# A two-helix minibinder against a Companilactobacillus pentapeptide repeat protein

Target sequence: MNNKIKLPIIDDEDLQTSSFSELPNADDKFVERIKISDEKLSQKIFEHFIIEKSRLVKCSVTDCKISKLELTDVIVENCDFSNTEIYSPTCYNVQFVNCKFLGTSFDDSYFKNVEFKNCNLNLANMNNSRFEIASFDSSNLSDVNFMENKLKSVYWSQANITEIDFSGTNLSKQNFSEAEFDYINAAPNTLSGAIFNEQQAAVLARELLHIKITY

Starting binder: MTLEEIERLLRRINRKIDIVEFFVDEGDEGSPQFDKELRELIELIEEFIERAREYYEENRRRR

The two are predicted to dock like this:
Amino acid sequence: MNNKIKLPIIDDEDLQTSSFSELPNADDKFVERIKISDEKLSQKIFEHFIIEKSRLVKCSVTDCKISKLELTDVIVENCDFSNTEIYSPTCYNVQFVNCKFLGTSFDDSYFKNVEFKNCNLNLANMNNSRFEIASFDSSNLSDVNFMENKLKSVYWSQANITEIDFSGTNLSKQNFSEAEFDYINAAPNTLSGAIFNEQQAAVLARELLHIKITY
Amino acid sequence: MTLEEIERLLRRINRKIDIVEFFVDEGDEGSPQFDKELRELIELIEEFIERAREYYEENRRRR
Repeated sequence: MNNKIKLPIIDDEDLQTSSFSELPNADDKFVERIKISDEKLSQKIFEHFIIEKSRLVKCSVTDCKISKLELTDVIVENCDFSNTEIYSPTCYNVQFVNCKFLGTSFDDSYFKNVEFKNCNLNLANMNNSRFEIASFDSSNLSDVNFMENKLKSVYWSQANITEIDFSGTNLSKQNFSEAEFDYINAAPNTLSGAIFNEQQAAVLARELLHIKITY
Repeated sequence: MTLEEIERLLRRINRKIDIVEFFVDEGDEGSPQFDKELRELIELIEEFIERAREYYEENRRRR
């Protein structure tokens, strides 16, 4: 368990079983202490939902457009968000476990105490976003657009970041030594102060600086 | 208007303040994203004032 990420505070005994069809459709879209399980939703539009102290399990929310979502103390596990646009979410104390975010967009986001654990974010967009405290533990971020972000405390342990696009993202003080990659797209001047292991340093020298390495 | 609704607005305001503080701490207060977050904070505060005033007037008359 990563003790640097604050876990969501949820009392499972207080959760009321609910469904997507029971969510409010009025201007005040506040939802708390619910659990939604085993549901599928596609091609829907949601705006301004505020969800607190809730759990989403084994759901599919694909090809949807979600804007201004606010999540606080939420656990999302075994869910599929493929090709869903989630624009400008605010996530505070959230855990995504075993979730699929294939081609999902998280642009203009704010994340504080958010863990993506064992998630597949392949081909996702996570641009123009702010990561105050986040973790991508054992997650696949290959071919992710990760552009124009601001990072404070982000943990990359066992993350696959092959072909990630860090254009416009300052990577100083980031520790990639436990991440995996064959190549990353980053300007060399954004890597000042980032931590890499020796094998990774050789990859960067070869792929970013075009330095030839011989035996 | 219930006290619980006012408390929910307060929690959202506190979180938005954290976000705005992060932008300031990172020197990002000139960005379009900062402007958006600050505007949303102002809107939340205005909503809180309106709801709190309604609650106060409703409960004052019962006393």

The site ran across the target's strands and neighbouring loops, from an acidic patch (Glu52, Glu70) past Tyr92 and Tyr110 to Arg130, Lys150 and Lys152. The binder's helix 1 made most of the contacts. All structures and effects here were computed, not measured.

Each round mutated the best binder so far, the parent sequence, and was compared with it.

## The acidic patch and its surroundings

In round 1, Arg12Lys + Arg15Gln reduced predicted binding. Lys12 kept the salt bridge to target Glu70 but stopped packing against Ile50. Neutral Gln15 still hydrogen-bonded to target Thr72 but gave up the Glu52 salt bridge. Arginine's reach and charge probably suited this patch better.

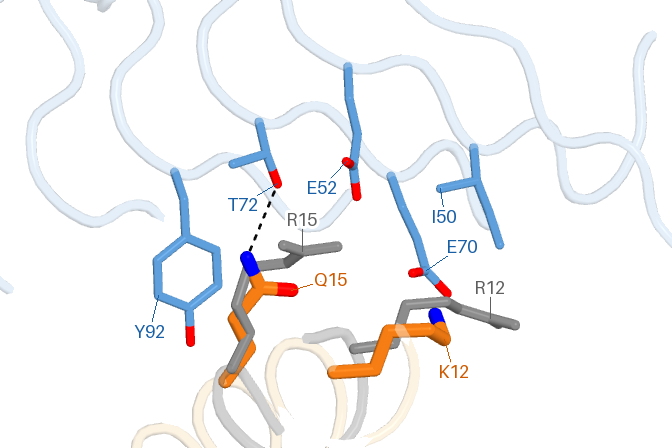
Arg12Lys + Arg15Gln near Ile50, Glu52, Glu70 and Thr72, with old side chains gray, new ones orange and target residues blue. In every panel, a dashed line is a polar contact in that particular model; the text counts only contacts that most of the models share.

Modelled binding deteriorated after Arg11His + Phe23Val in round 2. Shorter and mostly uncharged, His11 lost the salt bridge to target Glu52, while Val23 still lay against target Arg130. The missing charge pair was a plausible cause.

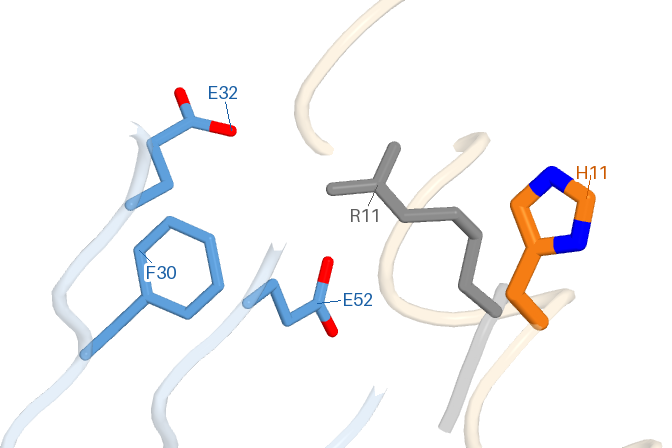
Arg11His near target Glu32 and Glu52.

The prediction placed round 3, Glu4Asp + Lys36Ala, level with the parent sequence. Position 4 shed both an attraction to target Arg33 and a repulsion from Glu32. Ala36 lost the salt bridge to target Asp108, while binder Glu40 gained one to target Lys68. These changes may have cancelled out.

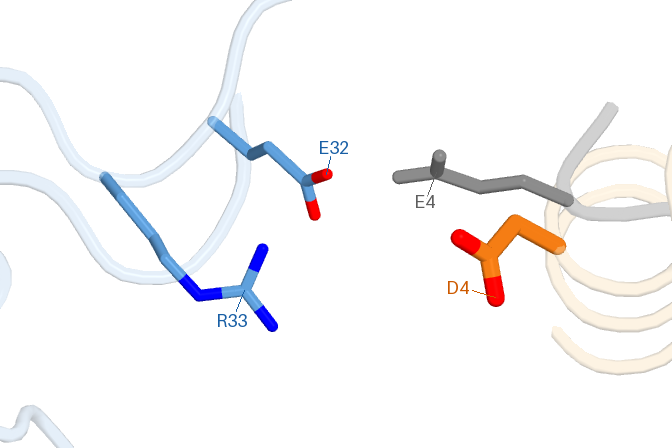
Glu4Asp near target Glu32 and Arg33.

## The middle and start of helix 1

In round 4, Ile19His + Glu40Met boosted predicted binding and became the parent sequence. His19 stayed against target Tyr110 but left Thr90, and binder Asp18 lost hold of target Tyr92. On helix 2, Glu40 had only grazed target Lys68, and Met40 made no lasting contact. The contacts did not explain the gain.

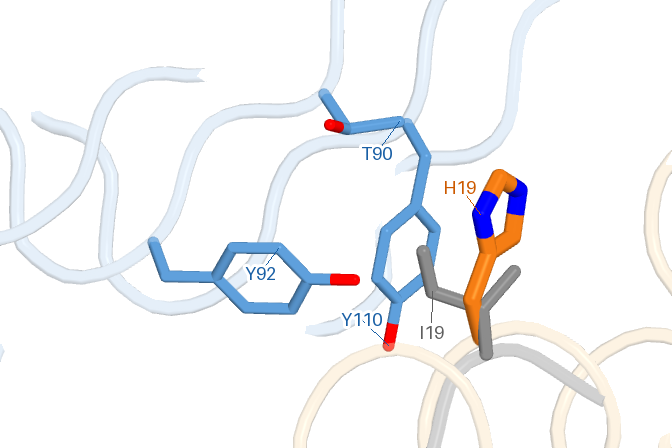
Ile19His near target Thr90, Tyr92 and Tyr110.

Computed binding improved after Glu5Lys + Ile6Val in round 5, and both were carried forward. Neither position had held a steady contact, but Lys5 now formed a salt bridge with target Asp27. Reversing the charge beside an acidic loop was the likelier contributor, since Val6 stayed off the interface.

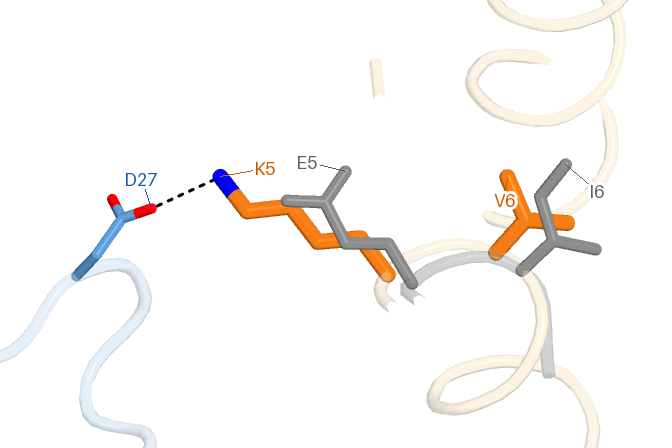
Glu5Lys + Ile6Val near target Asp27.

## The Tyr110 face and the arginine row

Round 6, Arg11Glu + Phe22Leu + Gln33Ser, was predicted to fall far below the parent sequence. Glu11 forfeited the salt bridge to target Glu52. Phe22 had packed against target Tyr110, Arg130, Glu132 and Lys152, whereas the smaller Leu22 kept only Tyr110 and Lys152. A new hydrogen bond from Ser33 to target Asp108 apparently could not compensate.

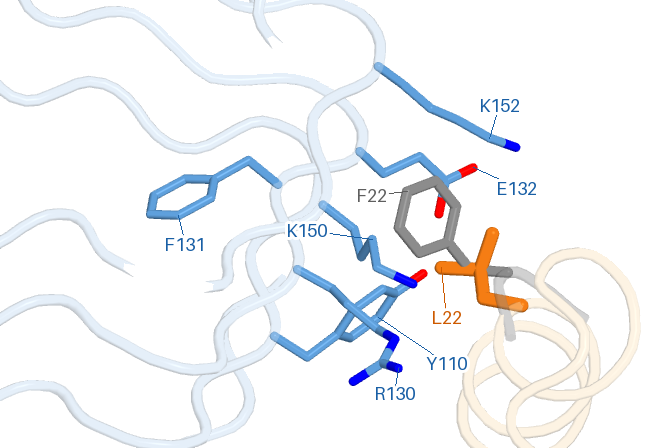
Phe22Leu near target Tyr110, Arg130, Glu132 and Lys152.

In round 7, Asp18Ser + Phe22Trp weakened modelled binding. The larger Trp22 ring added contacts with target Phe131 and Lys150, but Ser18 lost the salt bridge to target Lys112, and binder Arg11 let go of target Glu52. Those losses may have outweighed the extra packing.

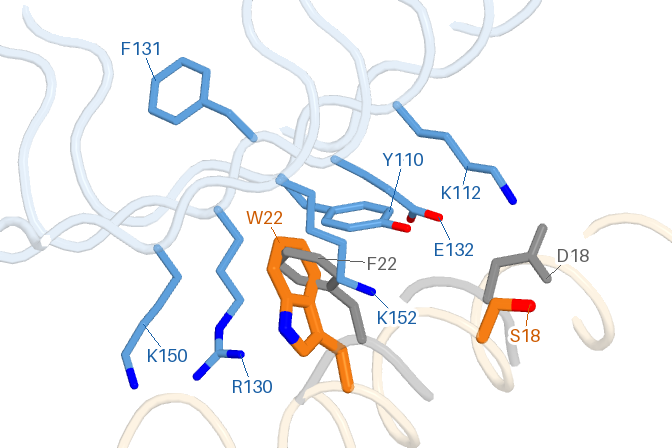
Asp18Ser + Phe22Trp near target Lys112, Phe131 and Lys150.

Predicted binding declined after Glu4Lys + Lys16His + Phe23Gln in round 8. Lys4 escaped the repulsion from target Glu32, and position 16 traded slight contact with target Thr90 and Tyr92 for a hydrogen bond to Glu70. Gln23 still leaned on target Arg130, but without an aromatic ring, and the binder's loop residue Asp28 lost its salt bridge to that arginine. Weaker contact there was one possible cause.

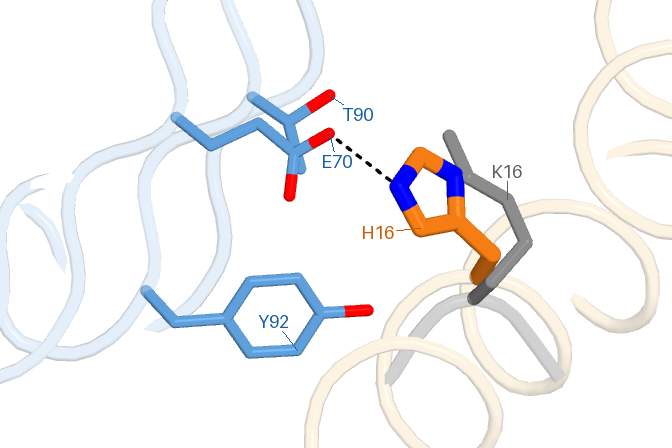
Lys16His near target Glu70, Thr90 and Tyr92.

The calculation put round 9, Arg8Phe + Arg11His, below the parent sequence. Phe8 packed against target Phe30 just as the arginine had, while His11 again failed to pair with target Glu52, adding to the suspicion that this salt bridge mattered.

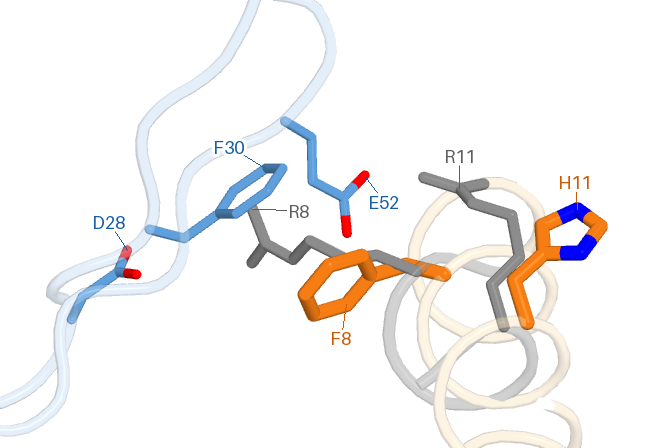
Arg8Phe + Arg11His near target Phe30 and Glu52.

In round 10, Lys16Ile + Phe22Glu sharply reduced predicted binding. The binder could not be placed reliably, so its new contacts were unknown. Lys16 had been marginal, making the likelier cause the replacement of a well-packed ring by an acid near target Glu132.

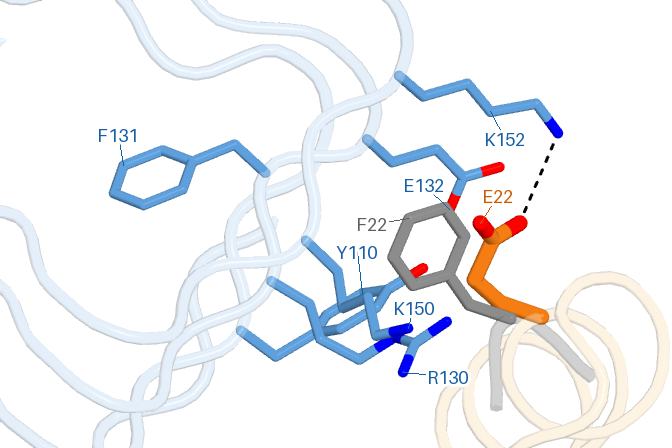
Phe22Glu near target Tyr110, Arg130 and Glu132.

Computed binding deteriorated greatly after His19Val + Glu37Ala in round 11. Val19 still touched target Tyr110, and Ala37 removed a repulsion from target Asp108. Binder Asp28 swapped a salt bridge with target Lys150 for simple packing, but the contacts hardly accounted for so large a drop.

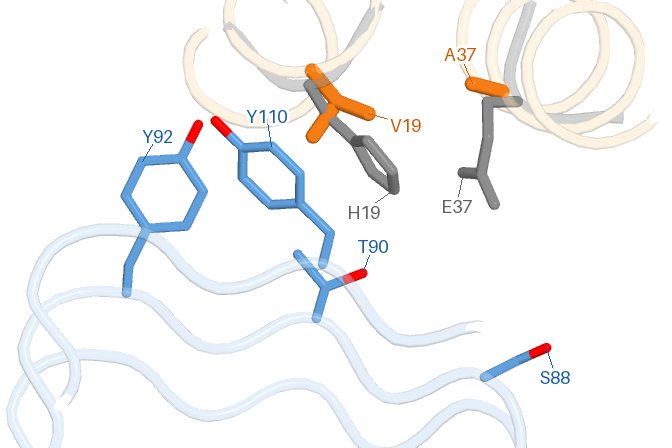
His19Val + Glu37Ala near target Ser88 and Tyr110.

## The target's loops and central strands

Round 12, Glu26Met + Lys36Arg + Tyr56Ile, was predicted to beat the parent sequence and replaced it. Where Glu26 had only brushed target Lys150, Met26 packed against it, plausibly along the lysine's hydrocarbon stem. Arg36 kept the salt bridge to target Asp108 but lost a hydrogen bond to Ser88, and position 56 remained off the interface. Binder Lys5 also paired with target Asp28, and binder Phe22 reached target Phe131.

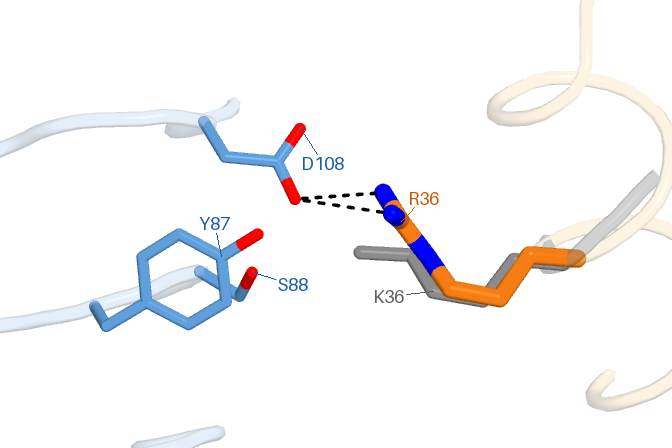
Lys36Arg near target Ser88 and Asp108.

In round 13, Arg8Lys + Asp18Glu + Phe23Pro greatly reduced modelled binding, and the binder shifted. Lys8 stayed on target Phe30 but lost the salt bridge to target Asp28, Glu18 missed target Lys112, and position 23 moved from target Arg130 to Tyr110. Binder Arg11 and Arg12 abandoned target Glu52 and Glu70. Proline, which lacks a backbone NH, may have distorted helix 1.

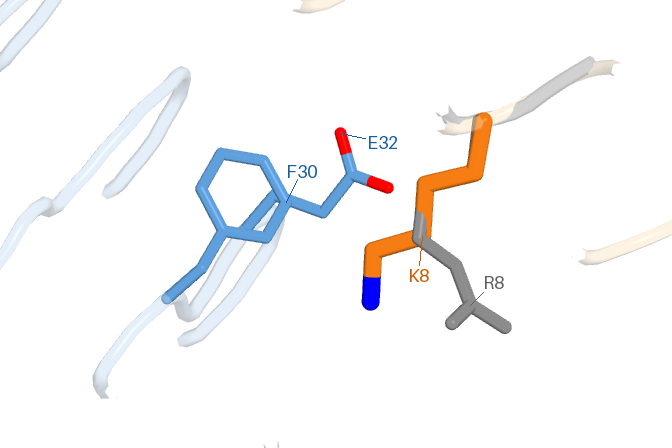
Arg8Lys near target Phe30 and Glu32, with the old binder laid onto the new pose.

Predicted binding worsened after Asp18Asn + Arg36Gln in round 14. These neutral amides gave up the salt bridges to target Lys112 and Asp108, respectively. Since losing the Asp108 pair had been tolerated in round 3, position 18 was the stronger suspect.

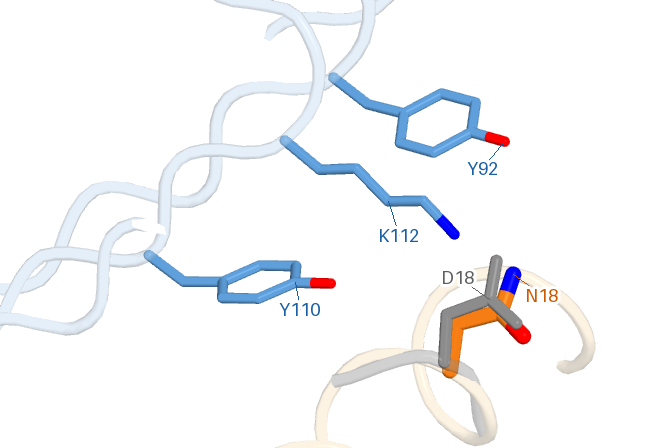
Asp18Asn near target Tyr92, Tyr110 and Lys112.

Round 15, Ile13Val + Lys16His + His19Glu, came out below the parent sequence in the prediction. Position 13 stayed off the interface, His16 again hydrogen-bonded to target Glu70, and Glu19 added a hydrogen bond to target Thr90 while keeping Tyr110. However, binder Lys5 and Arg8 both lost their salt bridges to target Asp28, perhaps a greater cost.

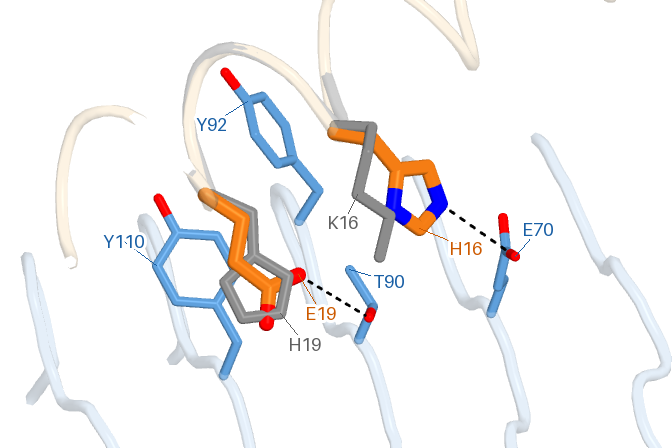
Lys16His + His19Glu near target Glu70, Thr90 and Tyr110.

In round 16, Arg36Lys + Arg51Lys left predicted binding about the same, so the parent sequence stayed. Lys36 kept the salt bridge to target Asp108 and regained the hydrogen bond to Ser88, while position 51 had no steady contact either way. This suggested that Lys36Arg had contributed little in round 12.

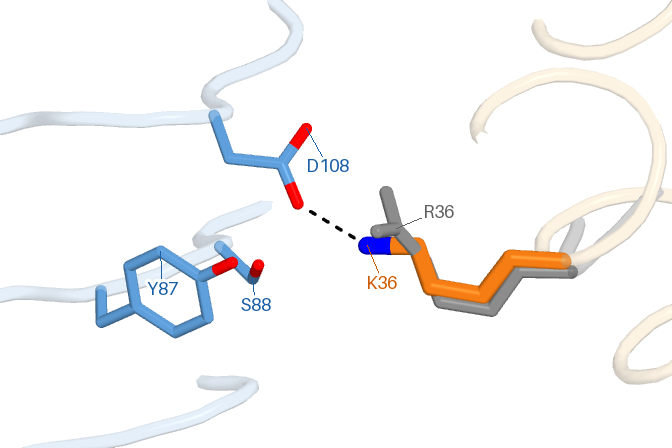
Arg36Lys near target Ser88 and Asp108.

## The whole interface

The best design came from round 12 and carried Glu5Lys + Ile6Val + Ile19His + Glu26Met + Lys36Arg + Glu40Met + Tyr56Ile. Its interface was modelled with confidence, and its predicted binding was far better than the starting binder's.

Final binder: MTLEKVERLLRRINRKIDHVEFFVDMGDEGSPQFDRELRMLIELIEEFIERAREYIEENRRRR

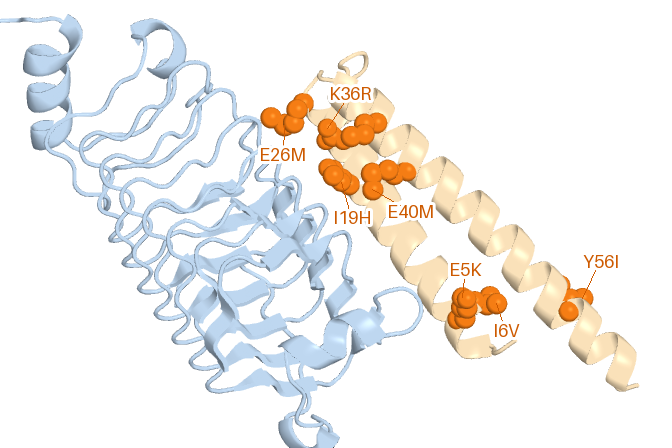
The final complex, with the target pale blue, the binder pale orange and side chains differing from the start as orange spheres.

Because mutations always came in groups, preferences at single positions remained inferences. The predictions favored a positive first half of helix 1: Lys5 and Arg8 facing the target's acidic loop at Asp28, and Arg11, Arg12 and Arg15 facing target Glu52 and Glu70.

Farther along, they favored binder Asp18 opposite target Lys112, His19 against target Tyr110, and the rings of Phe22 and Phe23 against target Arg130 and its neighbours. Met26 suited target Lys150, and either lysine or arginine served at binder position 36, opposite target Asp108.

The changes to avoid, on these predictions, were replacing the arginines of helix 1, altering Asp18, putting a smaller or acidic side chain at 22, and introducing proline into that helix.